Side-chain swaps in a nanobody against a RidA family protein

The target is a RidA family protein from Hyphomicrobiales, possibly a single domain of it. The site is largely helical, with small and nonpolar side chains lying among charged ones.

Target sequence: MNIQRINTRNLPHRGDSVTWNGCVHLSGIMPSDETVSIAEQTADVLREIEAQLANAGTSKAALISATVWLADLDRDFEGFNAVWRGWVDRDNLPARACVQAKLHGKGLLEIAAIAATPPV

Starting nanobody: QVQLQESGGGLVQAGGSLRLSCAVSGSDFSKNTYGWYRQAPGKQREFVASIFRSGRTIYRDSVKGRFTISRDNAKNTVYLQMNSLKPEDTAVYYCNAEVPIDEGGGPYPDYWGQGTQVTVSS

Predicted complex (target, then binder):
Amino acid sequence: MNIQRINTRNLPHRGDSVTWNGCVHLSGIMPSDETVSIAEQTADVLREIEAQLANAGTSKAALISATVWLADLDRDFEGFNAVWRGWVDRDNLPARACVQAKLHGKGLLEIAAIAATPPV
Amino acid sequence: QVQLQESGGGLVQAGGSLRLSCAVSGSDFSKNTYGWYRQAPGKQREFVASIFRSGRTIYRDSVKGRFTISRDNAKNTVYLQMNSLKPEDTAVYYCNAEVPIDEGGGPYPDYWGQGTQVTVSS
Repeated sequence: MNIQRINTRNLPHRGDSVTWNGCVHLSGIMPSDETVSIAEQTADVLREIEAQLANAGTSKAALISATVWLADLDRDFEGFNAVWRGWVDRDNLPARACVQAKLHGKGLLEIAAIAATPPV
Repeated sequence: QVQLQESGGGLVQAGGSLRLSCAVSGSDFSKNTYGWYRQAPGKQREFVASIFRSGRTIYRDSVKGRFTISRDNAKNTVYLQMNSLKPEDTAVYYCNAEVPIDEGGGPYPDYWGQGTQVTVSS
């Protein structure tokens, strides 16, 4: 069984990513600074997604899906989406869902992503 | 068909100002959401500012207080006033329009301009 696990933060309850059967699954990523605007929190989360995909040997060009949870969808959908639109790989759009959920802490968003491993 | 044309870029000294313009045709100007994005050499495109149909604006924190997005419905033009420019603001700046096609809340098709170069020298 070829499951690759990355846990650079040494957390006791979840890893950074799990790779199996050609797919990289990222844990949910939350902003590091909960006090800044939705634009900054989104940019931070997207930057961390790229870093974790790179650690797992892939990139946003290989994104398959992204699930986005916003703490307040009505307030923050437009701001989130403005930042996302500038960042996403327009030639390799992932499947996306963007919905409201109660999040842990005071962060405005959380994203879980799945990407393909690059072909060898 | 929707067309966006940026202008107003150029070379400016640090601390200086520029105003970018984006002329929009082929859609109902007042119904669109507009944004400015930028891409520096060797970096990915990043969000700078947006003005929504409601008139609400959002900015990257690094430009908040220095840049102002606005629009003029009579001239079908979106502006980015850039003050207190820094060398790190050097990039190609792109205008974006999200054009509603229904009442469903989006997301909607968007359109991009060709970009205008802004260079801030120290």

Residues are numbered sequentially along each chain, not by an antibody scheme. Every structure here is a prediction, and every effect on binding is computed from those structures rather than measured.

At the start, the nanobody's framework residues Tyr37 and Phe47 meet the target around Ala82. Its CDR2 loop faces target Glu78, and its CDR3 loop reaches target Arg85 and Arg90. Each mutant is made from, and compared with, the best design so far, called the working design.

1. G105L, in CDR3, is predicted to improve binding. The nanobody's Gly105 only grazes target Phe77, and leucine does the same, so the contacts do not explain the gain. Replacing glycine may restrict the loop's flexibility, but that is conjecture. Leu105 enters the working design.

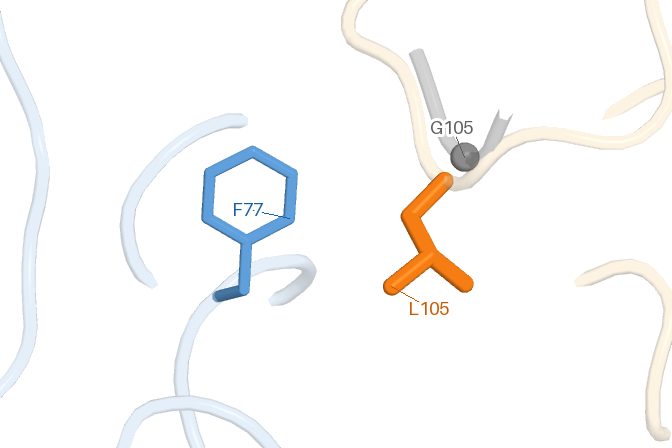
The G105L swap near target Phe77, with the old side chain in gray, the new one in orange and target residues in blue. Only one of the repeated predictions is pictured each time, with dashes for its possible hydrogen bonds; only those that persist from model to model count as bonds in the text.

2. Together, the CDR3 swaps E98V and G106W are predicted to impair binding. Valine still rests against target Arg85 but cannot form glutamate's salt bridge. Tryptophan lies against target Phe77, which glycine hardly reached, while the nanobody's neighboring Pro107 loses its contact with that ring. Either swap could be responsible, and neither is kept.

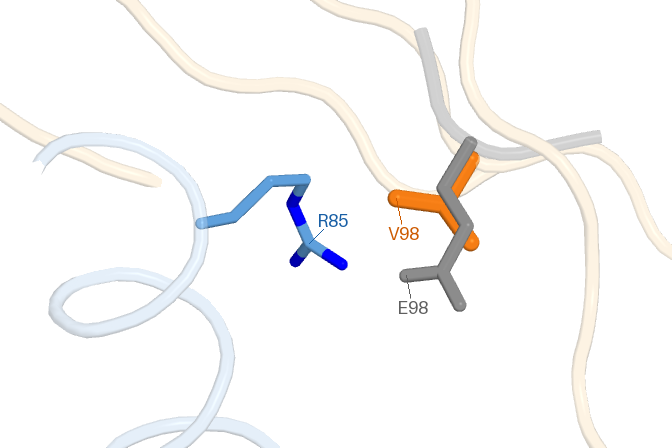
The E98V swap beside target Arg85.

3. The CDR1 swap T33S is predicted to improve binding. Neither threonine nor serine makes lasting contact with the target, although the nanobody's Arg45 gains a hydrogen bond to the backbone of target Gly86. Any benefit of removing the methyl group therefore seems indirect. The working design now carries Ser33 and Leu105.

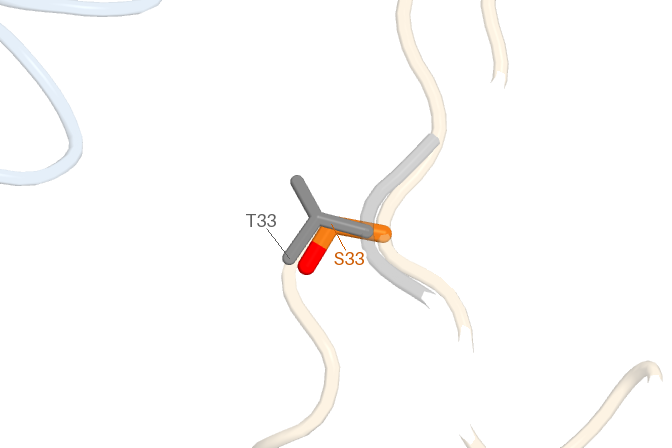
The T33S swap, with no target residue near enough to draw.

4. For D110G, the prediction is greatly impaired binding. In the working design, Asp110 of CDR3 lies against target Arg85 and forms salt bridges with it and with Arg90. Glycine removes the carboxylate that suits this positive patch, a plausible cause of the decline. The mutant yields no reliable model of the complex and is dropped.

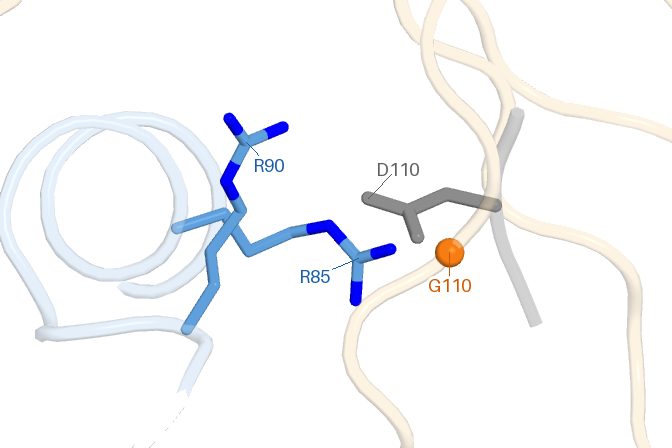
The D110G swap with target Arg85 and Arg90.

5. F52W, in CDR2, is predicted to impair binding severely. The nanobody's Phe52 sits against target Glu78 and Ala82, whereas tryptophan makes no consistent contact. Also lost are the salt bridge from nanobody Arg56 to target Glu78 and the hydrogen bond from Arg45 to target Gly86. The larger ring may not fit against this helix, and Phe52 stays.

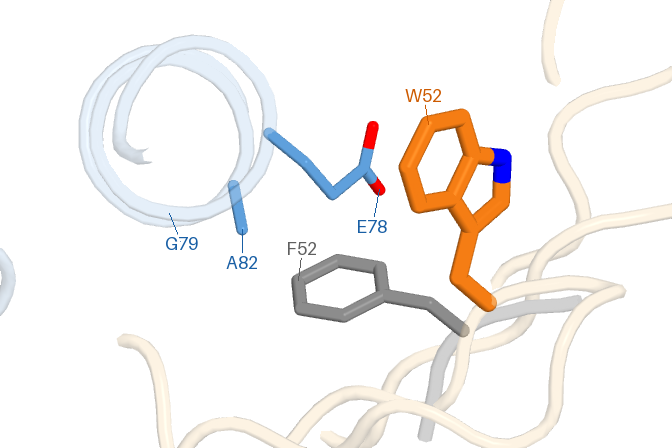
The F52W swap with target Glu78, Gly79 and Ala82.

6. On its own, E98W is predicted to impair binding greatly. Tryptophan keeps contact with target Arg85 but gives up the salt bridge. The nanobody's Ile58 gains contact with target Gly79, and Pro107 again leaves target Phe77. Valine and tryptophan both touch the arginine without pairing with its charge, which suggests that contact alone is not enough. Glu98 is retained.

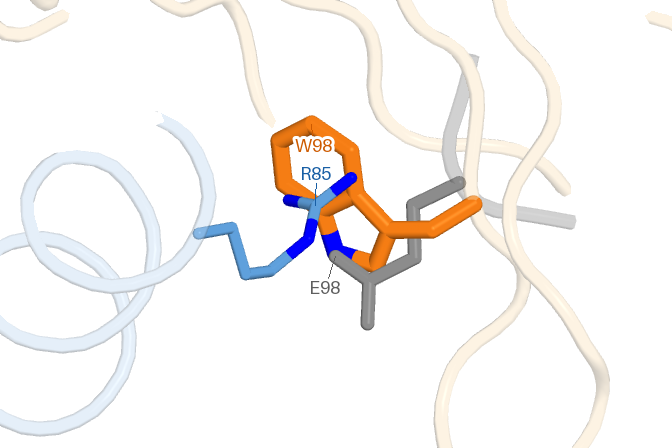
The E98W swap beside target Arg85.

7. With D110S, binding is predicted to be much impaired. Serine scarcely reaches target Arg85 and loses aspartate's salt bridges. The nanobody's Glu98 no longer packs against Arg85, and its Arg45 comes close to the like-charged target Arg90. A new hydrogen bond from Tyr37 to target Arg85 and contact between Ile58 and target Gly79 do not compensate. A hydroxyl apparently cannot replace the negative charge, so Asp110 remains.

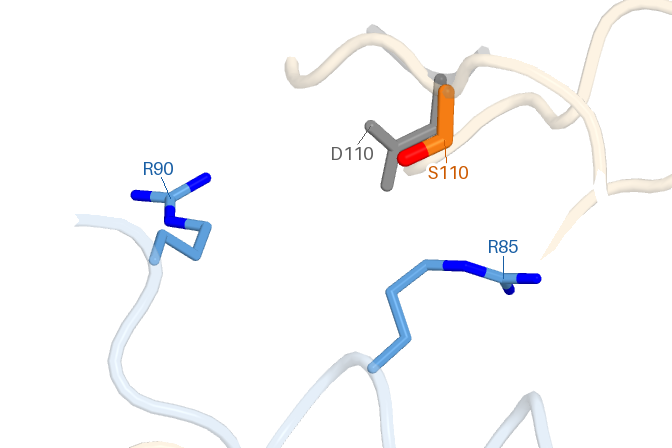
The D110S swap with target Arg85 and Arg90.

8. The CDR2 swap Y59H is predicted to leave binding about unchanged. Tyrosine and histidine both just brush target Ser37 and Ala39, and so peripheral a position seems to accept either ring. The working design keeps Tyr59.

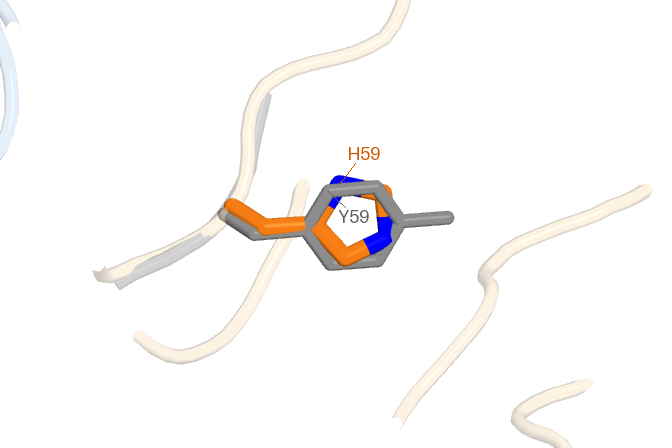
The Y59H swap, with no target residue within drawing range.

9. S50F is predicted to impair binding sharply. The small Ser50 of CDR2 makes only glancing contact with target Ala82, which nanobody Tyr37, Phe47 and Phe52 already surround. A further aromatic ring may crowd this space, though the mutant gives no dependable pose in which to check. The swap is discarded.

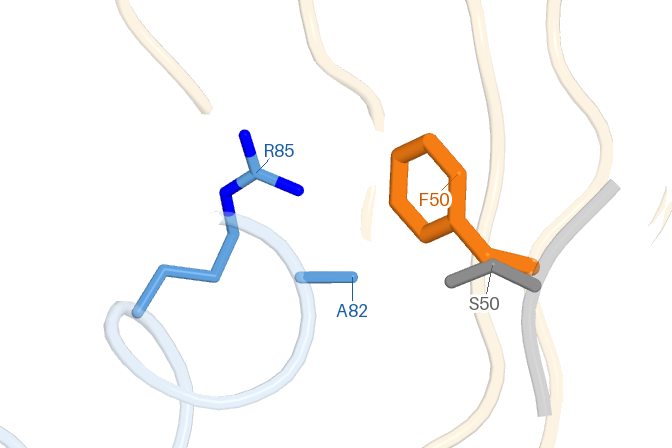
The S50F swap with target Ala82 and Arg85.

10. A large impairment of binding is the prediction for F52H. Histidine keeps phenylalanine's contact with target Glu78 but loses Ala82. The nanobody's Ile58 moves from target Ala39 to Glu78, and its Glu98 stops packing against target Arg85. A smaller, more polar ring is probably a poorer partner for the alanine methyl group, and Phe52 is kept.

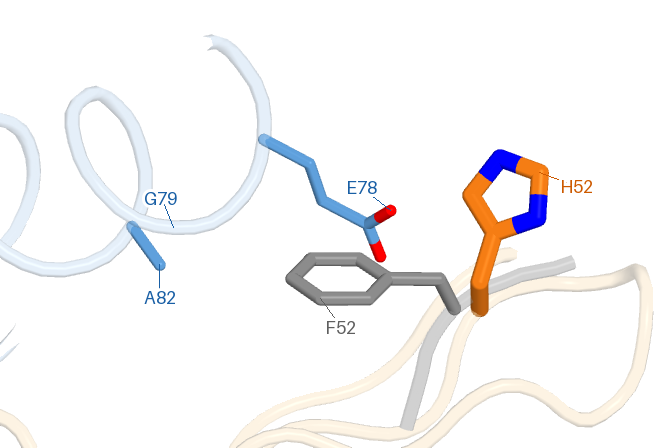
The F52H swap with target Glu78, Gly79 and Ala82.

11. Combining F52T and Y59V is predicted to impair binding greatly. Thr52 loses target Ala82 and hardly reaches Glu78, while Val59 gives up tyrosine's faint contacts. The nanobody also loses the Arg45 hydrogen bond to target Gly86, along with the packing of Ile58 on target Ala39 and Glu98 on target Arg85. Earlier mutants make position 52 the likelier cause, but this pair cannot settle it. Neither swap is carried forward.

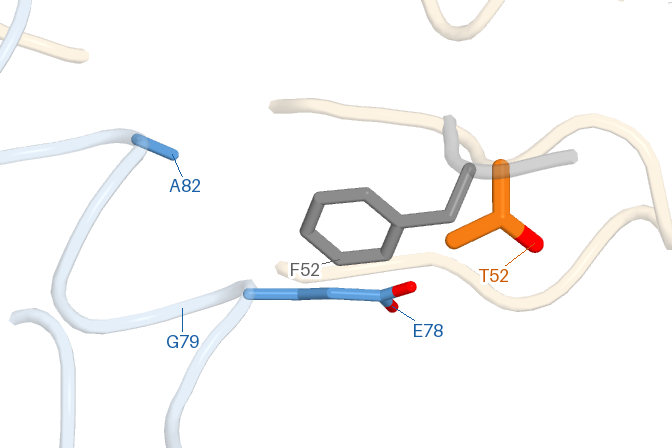
The F52T swap with target Glu78, Gly79 and Ala82.

12. F52Y adds only a hydroxyl group, and it is predicted to impair binding severely. Tyrosine still lies against target Glu78 and forms a hydrogen bond to its backbone, but contact with Ala82 disappears. The nanobody's Ile58 shifts from target Ala39 to Glu78 and Gly79, and Glu98 loses its packing on target Arg85. Every replacement for Phe52 so far has lost Ala82, suggesting that this nonpolar fit matters more than an added hydrogen bond. Phe52 stays.

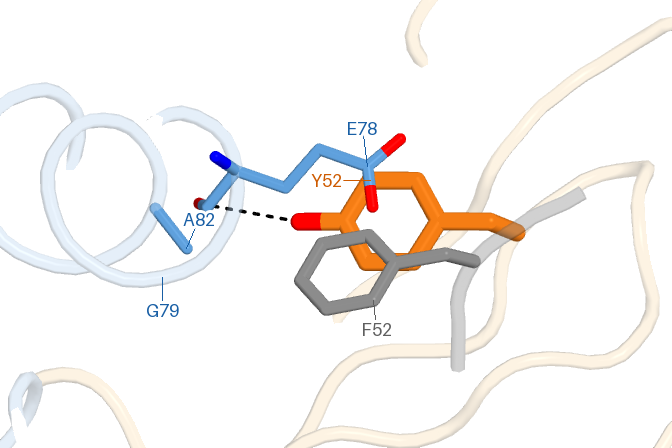
The F52Y swap with target Glu78, Gly79 and Ala82.

13. The CDR3 pair N96Q and D110Y is predicted to impair binding heavily. Before the swaps, Asn96 just grazes target Arg85, and Asp110 pairs with Arg85 and Arg90. Afterward there is no trustworthy pose to inspect. Loss of the negative charge would fit the glycine and serine results, although Gln96 may contribute. Both swaps are rejected.

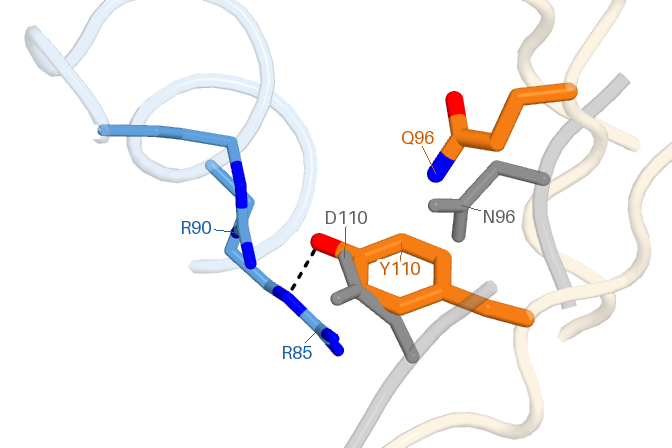
The D110Y and N96Q swaps with target Arg85 and Arg90.

14. Y108S, also in CDR3, is predicted to impair binding. Tyrosine has only slight contact with target Arg85. The serine mutant forms a backbone hydrogen bond to that residue but loses the bond from nanobody Arg45 to target Gly86. This exchange does not clearly explain the decline, and the ring may instead help to shape the loop. Tyr108 is retained.

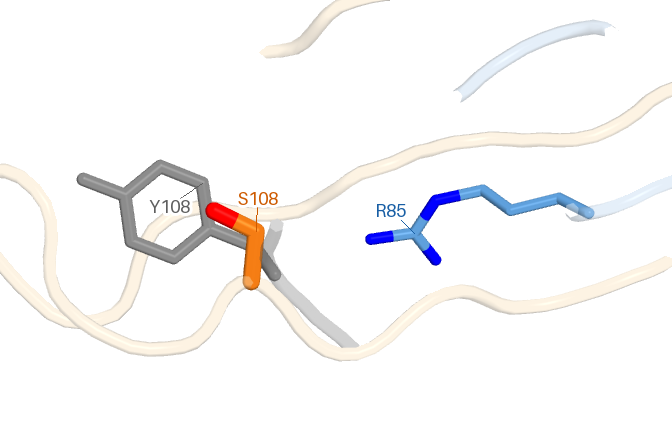
The Y108S swap beside target Arg85.

15. For P107K, the prediction is impaired binding. The nanobody's Pro107 rests on target Phe77, whereas lysine finds no stable partner. Proline offers the aromatic ring a compact nonpolar surface and restrains the CDR3 backbone, and a flexible, charged side chain probably does neither as well. Pro107 remains.

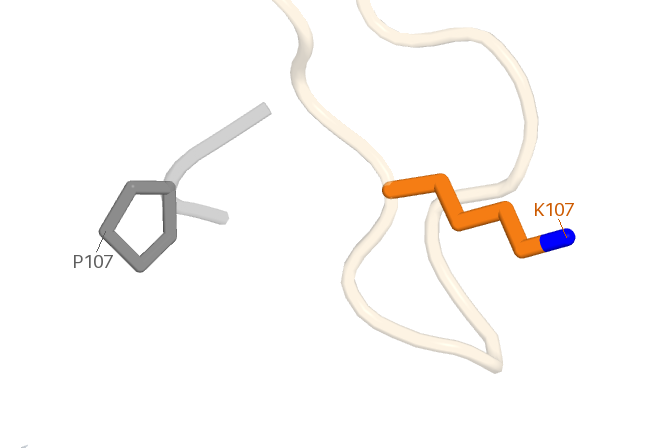
The P107K swap, with the old binder laid onto the new pose and no target residue near enough to draw.

16. I58L and G106S together are predicted to improve binding. In CDR2, isoleucine packs against target Ala39, while leucine, which branches farther from the backbone, also reaches Ile38 and Gly79. Ser106, like glycine, only skims target Phe77. The gain comes despite losing the nanobody's Arg45 hydrogen bond to target Gly86 and the packing of Glu98 on target Arg85, though that salt bridge survives. Broader nonpolar contact is a reasonable explanation, but neither swap is tested alone. Both join the working design.

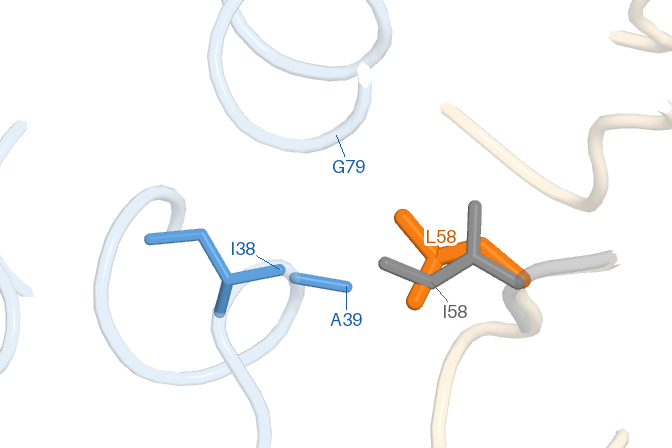
The I58L swap with target Ile38, Ala39 and Gly79.

17. F52V with L58T is predicted to impair binding greatly. In the working design, Phe52 covers target Glu78 and Ala82, and Leu58 covers Ile38, Ala39 and Gly79. The shorter replacements probably cannot span these surfaces, but no reliable pose emerges and their effects cannot be separated. Neither is adopted.

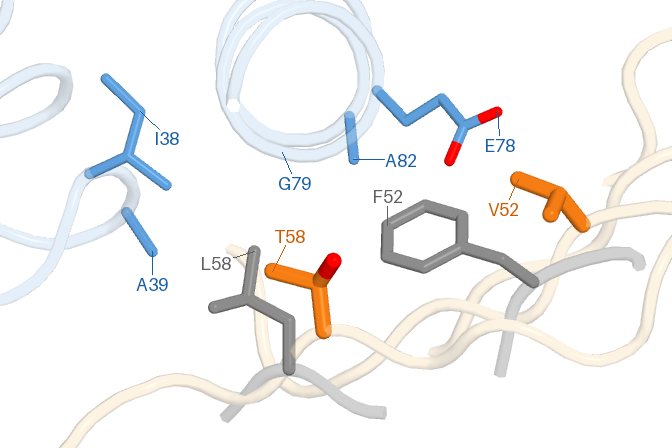
The L58T and F52V swaps with target Ile38, Ala39, Glu78, Gly79 and Ala82.

The best design overall is mutant 16, carrying T33S, I58L, G105L and G106S. It is predicted to bind far better than the starting nanobody, and its interface is modelled with confidence.

Final nanobody: QVQLQESGGGLVQAGGSLRLSCAVSGSDFSKNSYGWYRQAPGKQREFVASIFRSGRTLYRDSVKGRFTISRDNAKNTVYLQMNSLKPEDTAVYYCNAEVPIDEGLSPYPDYWGQGTQVTVSS

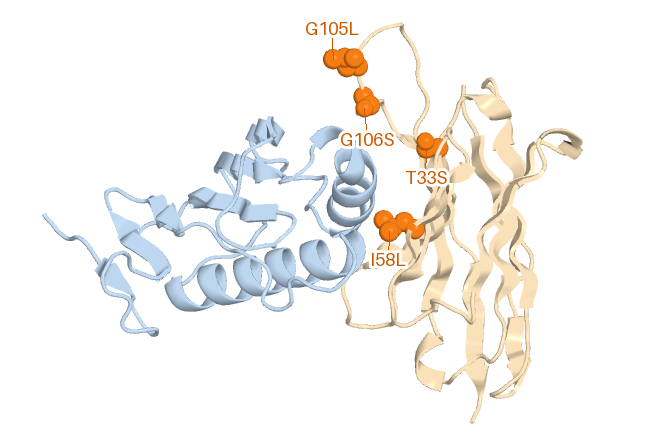
The final complex, with the target in pale blue, the nanobody in pale orange and side chains that differ from the start as orange spheres.

On this target, the predictions favor closely fitted nonpolar side chains beside well-placed charges. Target Glu78 and Ala82 are best met by phenylalanine at nanobody position 52, with a small residue at nearby position 50. Target Arg85 and Arg90 call for aspartate at position 110, supported by glutamate at 98. Proline at 107 suits target Phe77, and leucine at 58 appears to suit Ile38, Ala39 and Gly79. Serine at 33, leucine at 105 and tyrosine at 108 are also favored, though they make little or no direct contact.

Other nanobody residues carry the modelled interface but are never varied. Tyr37 and Phe47 cover target Ala82, and Trp112 rests on target Arg85. Arg56 pairs with target Glu78, Arg60 and Asp61 meet target Glu40, and Gln44 hydrogen-bonds to target Glu50 and Lys60.

The predictions argue against removing the negative charges that face the target's arginines, adding bulk at nanobody position 50, or placing lysine at 107. They also disfavor replacing Phe52, even with a similar ring that gains a hydrogen bond.